The target is ribosomal silencing factor RsfS from Halalkalibacterium halodurans.

Target sequence: MSNQELLQLAVNAVDDKKAEQVVALNMKGISLIADFFLICHGNSEKQVQAIAHELKKVAQEQGIEIKRLEGYEQARWVLIDLGDVVVHVFHKDERAYYNLEKLWGDAPTVELEGVIS

Starting antibody Fv, with VH and VL each numbered sequentially: VH: QVQLVQSGAEVKKPGASVKVSCKAFGYTSTIAFIHWVRQAPGQGLEWVGWILLYAGMPRYAQKFQGRVTMTRDTSISTAYMELSRLRSDDTAVYYCARIDPGSYFALDSWGQGTMVTVSS VL: DIQMTQSPSSVSASVGDRVTIACQASQYVNKYLNWYQQRPGKAPQLLIYKASNLQSGVPSRFSGSGSGTDFTLTINSLQPEDFATYYCQQGDVLPLTFGGGTKLEIK

A model of the two together, with the target as the first chain:
């Protein structure tokens, strides 16, 4: 599976659970951790868990190794490492508060199919 | 339960650099922040900066911009702060402190502190 | 940067007394105000986060209140171990900023 296909799969999974403000950043040449960061939020801890669970389920169904999954229980910031794509599912308050996207602000955004922000 | 252990005290001359380490024990999550806070003798607390452990991306207080570098090595659960071009008014205890998601920059775990003395 | 003004700078009190420490932010910080206790020669320890929430293990004689710009820490029925320096800290925006401290001394 290409990194673009993996990104789109992750986007579709989080969108299916109504993740909000879904943003993909091209991290090539900026980070050694991944090619893409996918950032989104839920409006409640329950929704954050639903988004993360759906992505985990879809990745497992497709045979994609989940290299790291952290923060699921607290559901304020869940990190899901799929290798070339790292997904950050925030609670809306933590996303606004930490403003981590500002740290990554020079990364180009990636245009995504089928996502309405 | 996280315990933070810092490197030992340092004595430096003006113009030198110092690198302080902060090793975490008991929990190895990478979606945490390490903050560095200093306290000059008899003075209050001053924020130096922070680093997100996962991405290794720091932010610094403007006062230290250009003189401080914060790094980490997640394989050994250690964060570092390096301060260059030391001056006598950099003499302070340097603390690392950890914050987990949901704590809203409340510094809930602190290292023991590292005394850095800058003298001629 | 948000300036944090703490008052009083010191207070003398007896065991069993009630003490209130004030903290004022130069800008609105919502409820993102934290309180720390620092004993001599030790690192600060978190007492209260988000204005009023007690950190785990902190005795209930400590309480915090306020929002926006005006905050208080109250210590009911002082104990010998409560004689220390107390700092407020805003956690709304970077850089994190601290009050100047309040030294609580035994009378």
């Amino acid at each position: 599976m290409s990194n673009q296909e993996l990104l789109q799969l992750a986007v579709n999974a989080v969108d299916d659970k109504k993740a909000e403000q879904v943003v993909a950043l091209n991290m090539k040449g900026i980070s050694l951790i991944a090619d893409f960061f996918l950032i989104c939020h839920g409006n409640s801890e329950k929704q954050v868990q639903a988004i993360a669970h759906e992505l985990k389920k879809v990745a497992q169904e497709q045979g994609i190794e989940i290299k790291r999954l952290e923060g699921y229980e607290q559901a304020r910031w869940v990190l899901i490492d799929l290798g070339d794509v790292v997904v950050h599912v925030f609670h809306k308050d933590e996303r606004a508060y930490y403003n981590l996207e500002k740290l990554w602000g020079d990364a180009p955004t990636v245009e995504l199919e089928g996502v309405i922000s | 339960q996280v315990q933070l252990v810092q490197s030992g005290a340092e004595v430096k001359k003006p113009g030198a650099s110092v690198k302080v380490s902060c090793k975490a024990f008991g929990y190895t999550s990478t979606i945490a922040f390490i903050h560095w806070v200093r306290q000059a003798p008899g003075q209050g607390l001053e924020w130096v900066g922070w680093i997100l452990l996962y991405a290794g991306m720091p932010r610094y207080a403007q006062k230290f911009q250009g003189r401080v570098t914060m790094t980490r090595d997640t394989s050994i659960s250690t964060a570092y702060m390096e301060l260059s071009r030391l001056r006598s008014d950099d003499t302070a205890v340097y603390y690392c402190a950890r914050i987990d998601p949901g704590s809203y920059f409340a510094l809930d775990s602190w290292g023991q502190g590292t005394m850095v003395t800058v003298s001629s | 940067d948000i300036q944090m003004t703490q008052s009083p700078s010191s207070v003398s009190a007896s065991v069993g007394d009630r003490v209130t420490i004030a903290c004022q932010a130069s800008q609105y910080v919502n409820k993102y105000l934290n309180w720390y206790q620092q004993r001599p020669g030790k690192a600060p320890q978190l007492l209260i986060y988000k204005a009023s929430n007690l950190q785990s293990g902190v005795p209930s004689r400590f309480s915090g209140s306020g929002s926006g710009t005006d905050f208080t820490l109250t210590i009911n029925s002082l104990q010998p171990e409560d004689f220390a320096t107390y700092y407020c800290q805003q956690g709304d925006v970077l850089p994190l900023t601290f009050g100047g401290g309040t030294k609580l001394e035994i009378k």

All structures and binding effects described here are computed predictions, not measurements.

## Mutant 1: VH T30D

With VH T30D, the binder is predicted to bind about as before, and the parent sequence stays unchanged. VH Thr30, in CDR-H1, makes backbone and side-chain hydrogen bonds to target Glu70. The mutant cannot be placed reliably on the target, so how it tolerates an aspartate near that acidic residue is unclear.

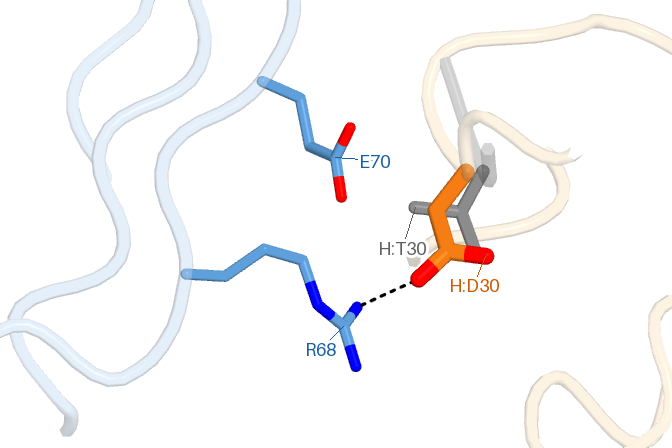
VH T30D near target Arg68 and Glu70, with the old side chain in gray, the new one in orange and target residues in blue. The close-ups each come from a single predicted structure, whose polar contacts are dashed; the description keeps to bonds found in a majority of the models.

## Mutant 2: VH F105Y

Under VH F105Y, the interface is expected to become stronger, and the replacement is carried forward. Both rings at this CDR-H3 position rest against target Tyr97 and Tyr98, and the backbone hydrogen bond to Tyr97 persists. The added hydroxyl finds no evident partner, so the contacts do not explain the gain.

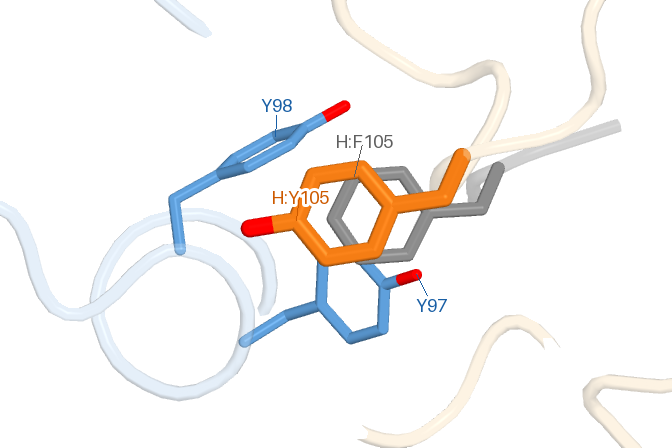
VH F105Y beside target Tyr97 and Tyr98.

## Mutant 3: VL G91H

Modelling says VL G91H strengthens the interface, so it joins the parent sequence. Glycine at this CDR-L3 position offers only a backbone hydrogen bond to target Tyr97. Histidine keeps it, adds side-chain packing and hydrogen bonding to the same tyrosine, and gains a backbone hydrogen bond to target Lys102, as does VL Asp92. A polar ring probably suits Tyr97, which is itself both aromatic and polar, enough to offset the loss of its contact with VH Tyr104.

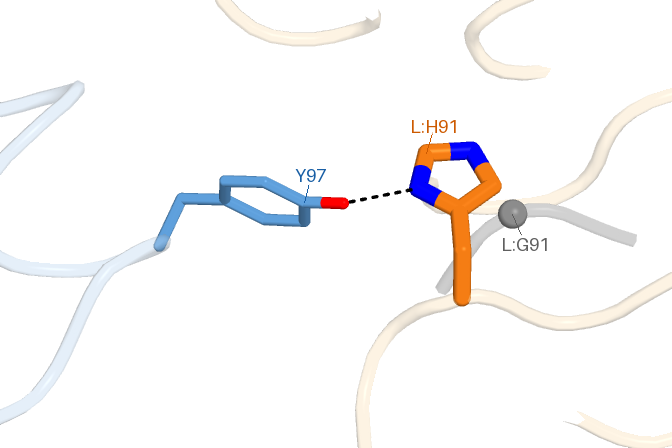
VL G91H beside target Tyr97.

## Mutant 4: VH P101E

With VH P101E, predicted binding is far weaker, and the replacement is dropped. VH Pro101 only grazes target Tyr98, whereas glutamate touches and hydrogen-bonds to target Gln74. Elsewhere, VH Tyr54 trades its hydrogen bond to target Asp81 for one to His88. The proline may matter mainly for shaping CDR-H3, a role that a new polar contact would not replace.

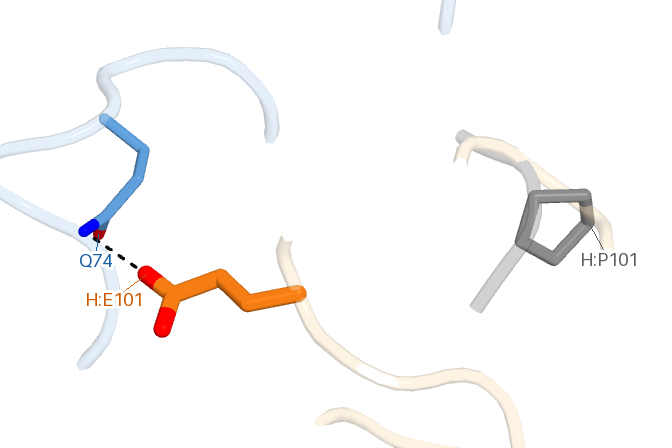
VH P101E near target Gln74, with the old binder superimposed on the new pose.

## Mutant 5: VL Y32V

Under VL Y32V, the modelled interface becomes weaker, so the parent sequence keeps its CDR-L1 tyrosine. Both side chains touch target Tyr97, but a small valine probably covers less of that ring. Contacts also rearrange in VH, where Phe33 loses target Leu103.

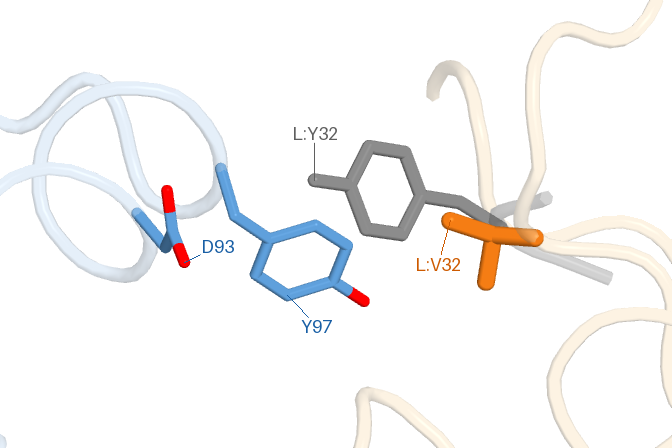
VL Y32V with target Asp93 and Tyr97.

## Mutant 6: VH M57V

The model indicates that VH M57V strengthens the interface, and this mutant becomes the parent sequence. Methionine in CDR-H2 lies against target Met27, Ile30 and Trp104. Valine gives up Met27, retains the others and adds target Ser31. A compact, less flexible side chain may settle more easily into this largely hydrophobic patch.

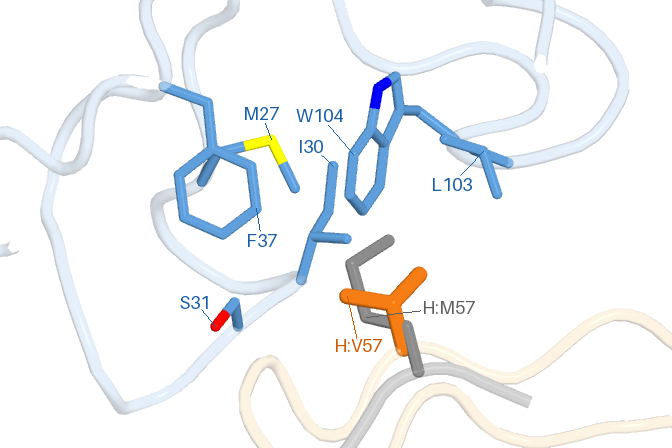
VH M57V among target Met27, Ile30, Ser31 and Trp104.

## Mutant 7: VH L52V

With VH L52V, the binder is expected to bind much less avidly, and leucine is retained. VH Leu52 spans target Trp77 and Trp104, while valine contacts Leu103 instead. The pose shifts, bringing VH Arg59 close to the like charge of target Lys102. Leucine's extra length appears necessary to reach both tryptophans.

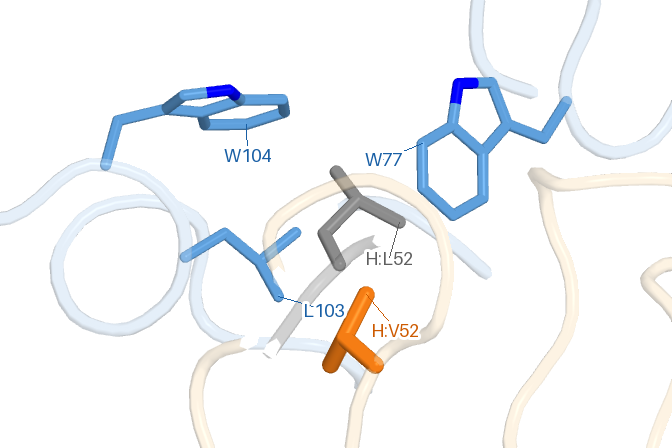
VH L52V with target Trp77, Leu103 and Trp104.

## Mutant 8: VH V57I

Under VH V57I, the computed interface weakens, so valine stays. Isoleucine keeps target Ser31 and Trp104 but exchanges Ile30 for Phe37. Farther away, VH Ile31 and Pro101 lose contact with target Trp77. Since methionine also fares worse than valine, this site seems to prefer the smallest of these hydrophobic side chains.

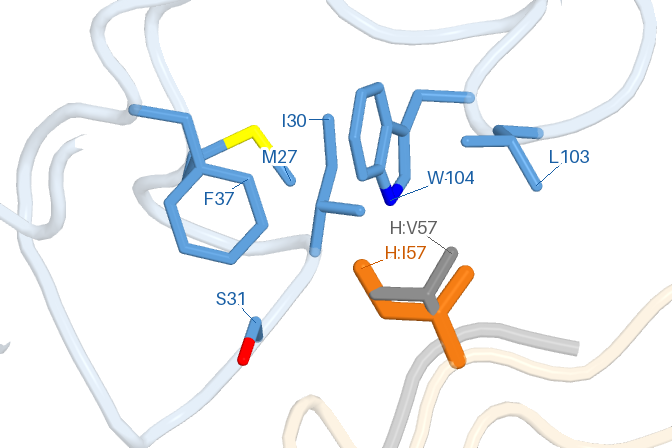
VH V57I among target Ile30, Ser31, Phe37 and Trp104.

## Mutant 9: VH F33S

Modelling says VH F33S greatly weakens the interface, and it is not adopted. VH Phe33 nestles among target Trp77, Tyr98 and Leu103. The mutant has no dependable pose, but a small polar serine is unlikely to fill the space that the ring occupies in this hydrophobic cluster.

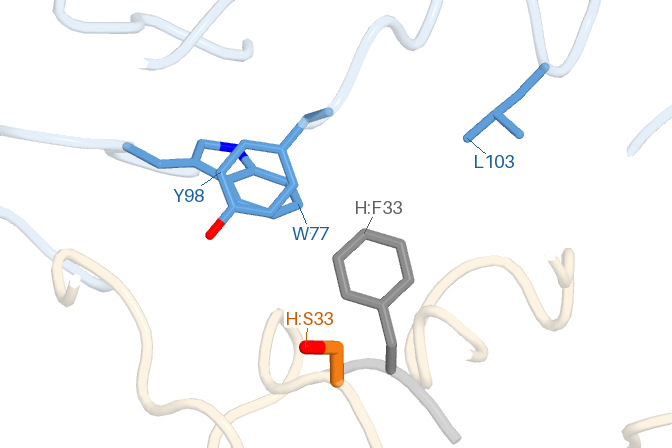
VH F33S with target Trp77, Tyr98 and Leu103.

## Mutant 10: VH Y104R

With VH Y104R, predicted binding is about the same, and the parent sequence stands. Neither tyrosine nor arginine holds a consistent target contact from this CDR-H3 position, which may explain the tolerance. Elsewhere, VH Trp50 gains contact with target Leu103, and VH Ser29 loses its hydrogen bond to target Glu70.

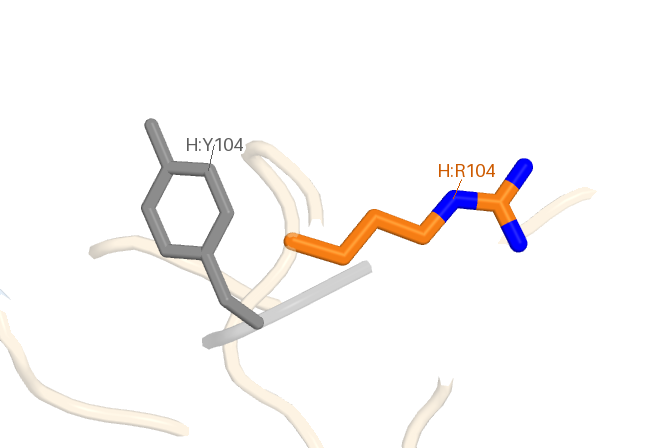
VH Y104R, with the old binder overlaid on the new pose and no target residue near enough to show.

## Mutant 11: VH I31T

Under VH I31T, the interface is expected to become far weaker, so isoleucine remains. VH Ile31 sits against target Trp77 and Leu79. Threonine is similarly branched but shorter and more polar, probably a poor match for that nonpolar surface, although the mutant's placement is too uncertain to confirm this.

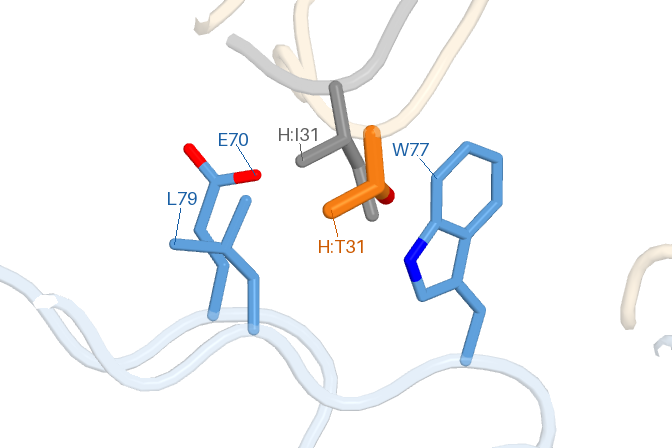
VH I31T near target Glu70, Trp77 and Leu79.

## Mutant 12: VH Y104G

According to the model, VH Y104G sharply weakens the interface, and it is set aside. VH Tyr104 has no lasting target contact in the parent sequence and the mutant yields no reliable pose, so contacts cannot explain the loss. Because arginine is tolerated here, one plausible reading is that glycine makes CDR-H3 too flexible.

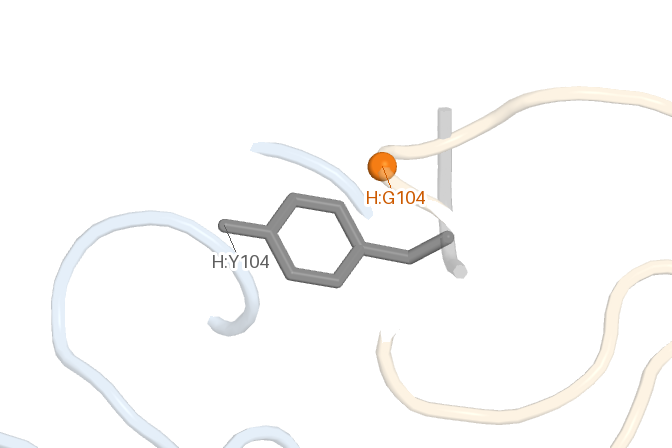
VH Y104G, with the old binder superimposed on the new pose and no target residue within drawing range.

## Mutant 13: VH T30R

With VH T30R, the binder is predicted to bind far less avidly, and threonine is kept. VH Thr30 touches target Arg68 and hydrogen-bonds to Glu70; the mutant's contacts cannot be assigned with confidence. As aspartate is roughly neutral in an earlier background, losing threonine alone seems an insufficient explanation. Arginine's bulk, or its positive charge near target Arg68, may be responsible.

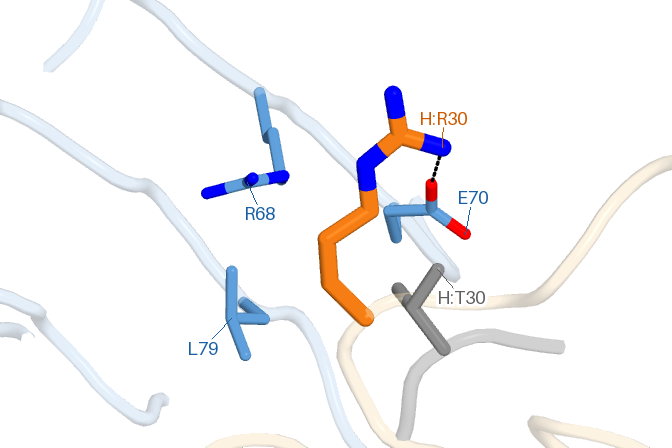
VH T30R near target Arg68, Glu70 and Leu79.

## Mutant 14: VH Y105W

Under VH Y105W, the modelled interface becomes weaker, and tyrosine stays. In the current parent sequence, VH Tyr105 rests on target Tyr97 alone. Tryptophan also reaches target Asp93, Glu94 and Tyr98, while VH Val57 loses target Ser31. The broader contact does not help, perhaps because the larger ring shields acidic groups from water.

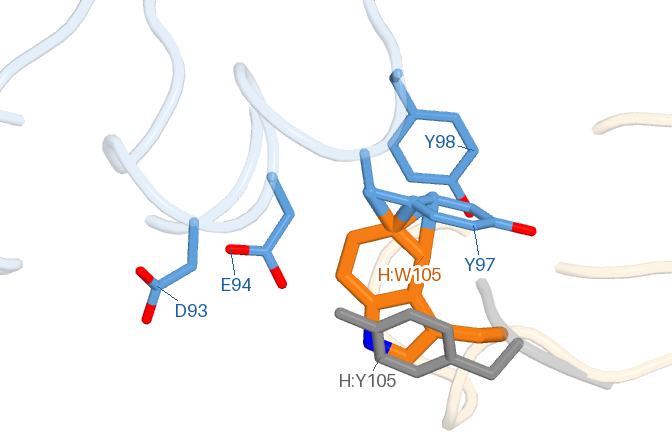
VH Y105W with target Asp93, Glu94, Tyr97 and Tyr98.

## Mutant 15: VH A55M

Modelling says VH A55M weakens the interface severely, and it is not carried forward. VH Ala55 touches target Phe37 and makes a backbone hydrogen bond to Ser31. Methionine contacts target Ile33 and Phe37 but loses that bond, and VH Val57 parts from target Ile30. The longer side chain probably displaces CDR-H2 from its close fit.

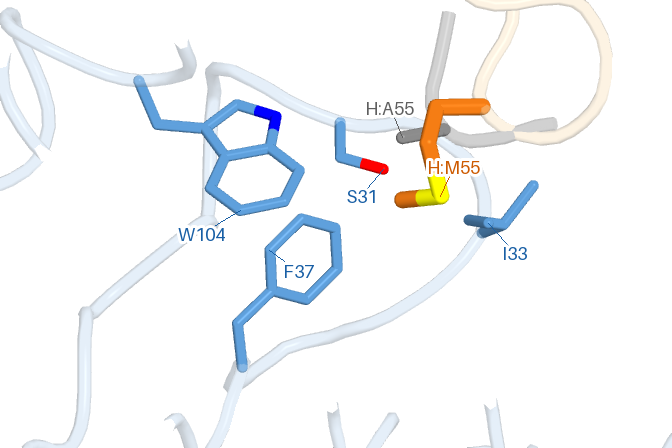
VH A55M among target Ser31, Ile33, Phe37 and Trp104.

## The resulting design

The best design combines VH F105Y, VL G91H and VH M57V. It is predicted to bind far better than the starting antibody, with moderate confidence in the modelled interface.

Final sequence: VH: QVQLVQSGAEVKKPGASVKVSCKAFGYTSTIAFIHWVRQAPGQGLEWVGWILLYAGVPRYAQKFQGRVTMTRDTSISTAYMELSRLRSDDTAVYYCARIDPGSYYALDSWGQGTMVTVSS VL: DIQMTQSPSSVSASVGDRVTIACQASQYVNKYLNWYQQRPGKAPQLLIYKASNLQSGVPSRFSGSGSGTDFTLTINSLQPEDFATYYCQQHDVLPLTFGGGTKLEIK

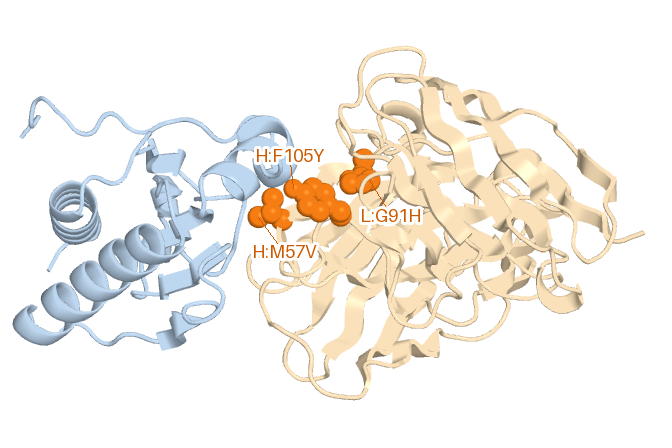
The whole final complex, with the target in pale blue, the binder in pale orange and the changed side chains as orange spheres.

## What RsfS wants from a binder

The predictions favor close hydrophobic coverage of target Trp77 and nearby Leu79, Tyr98, Leu103 and Trp104. VH Ile31, Phe33 and Leu52 supply it, and the smaller or more polar replacements tried there are all very costly. Beside target Ile30, Ser31 and Phe37, the preference turns to compact residues: alanine at VH 55 and valine at VH 57.

Around target Tyr97, the predictions favor rings bearing polar groups: histidine at VL 91 and tyrosines at VL 32 and VH 105, with tryptophan a poorer choice at the last. At target Glu70, VH Thr30 provides hydrogen bonds; aspartate appears tolerable in its place, but arginine is best avoided. Even lightly engaged CDR-H3 positions matter, possibly through loop shape, so the predictions favor keeping proline at VH 101 and avoiding glycine at VH 104.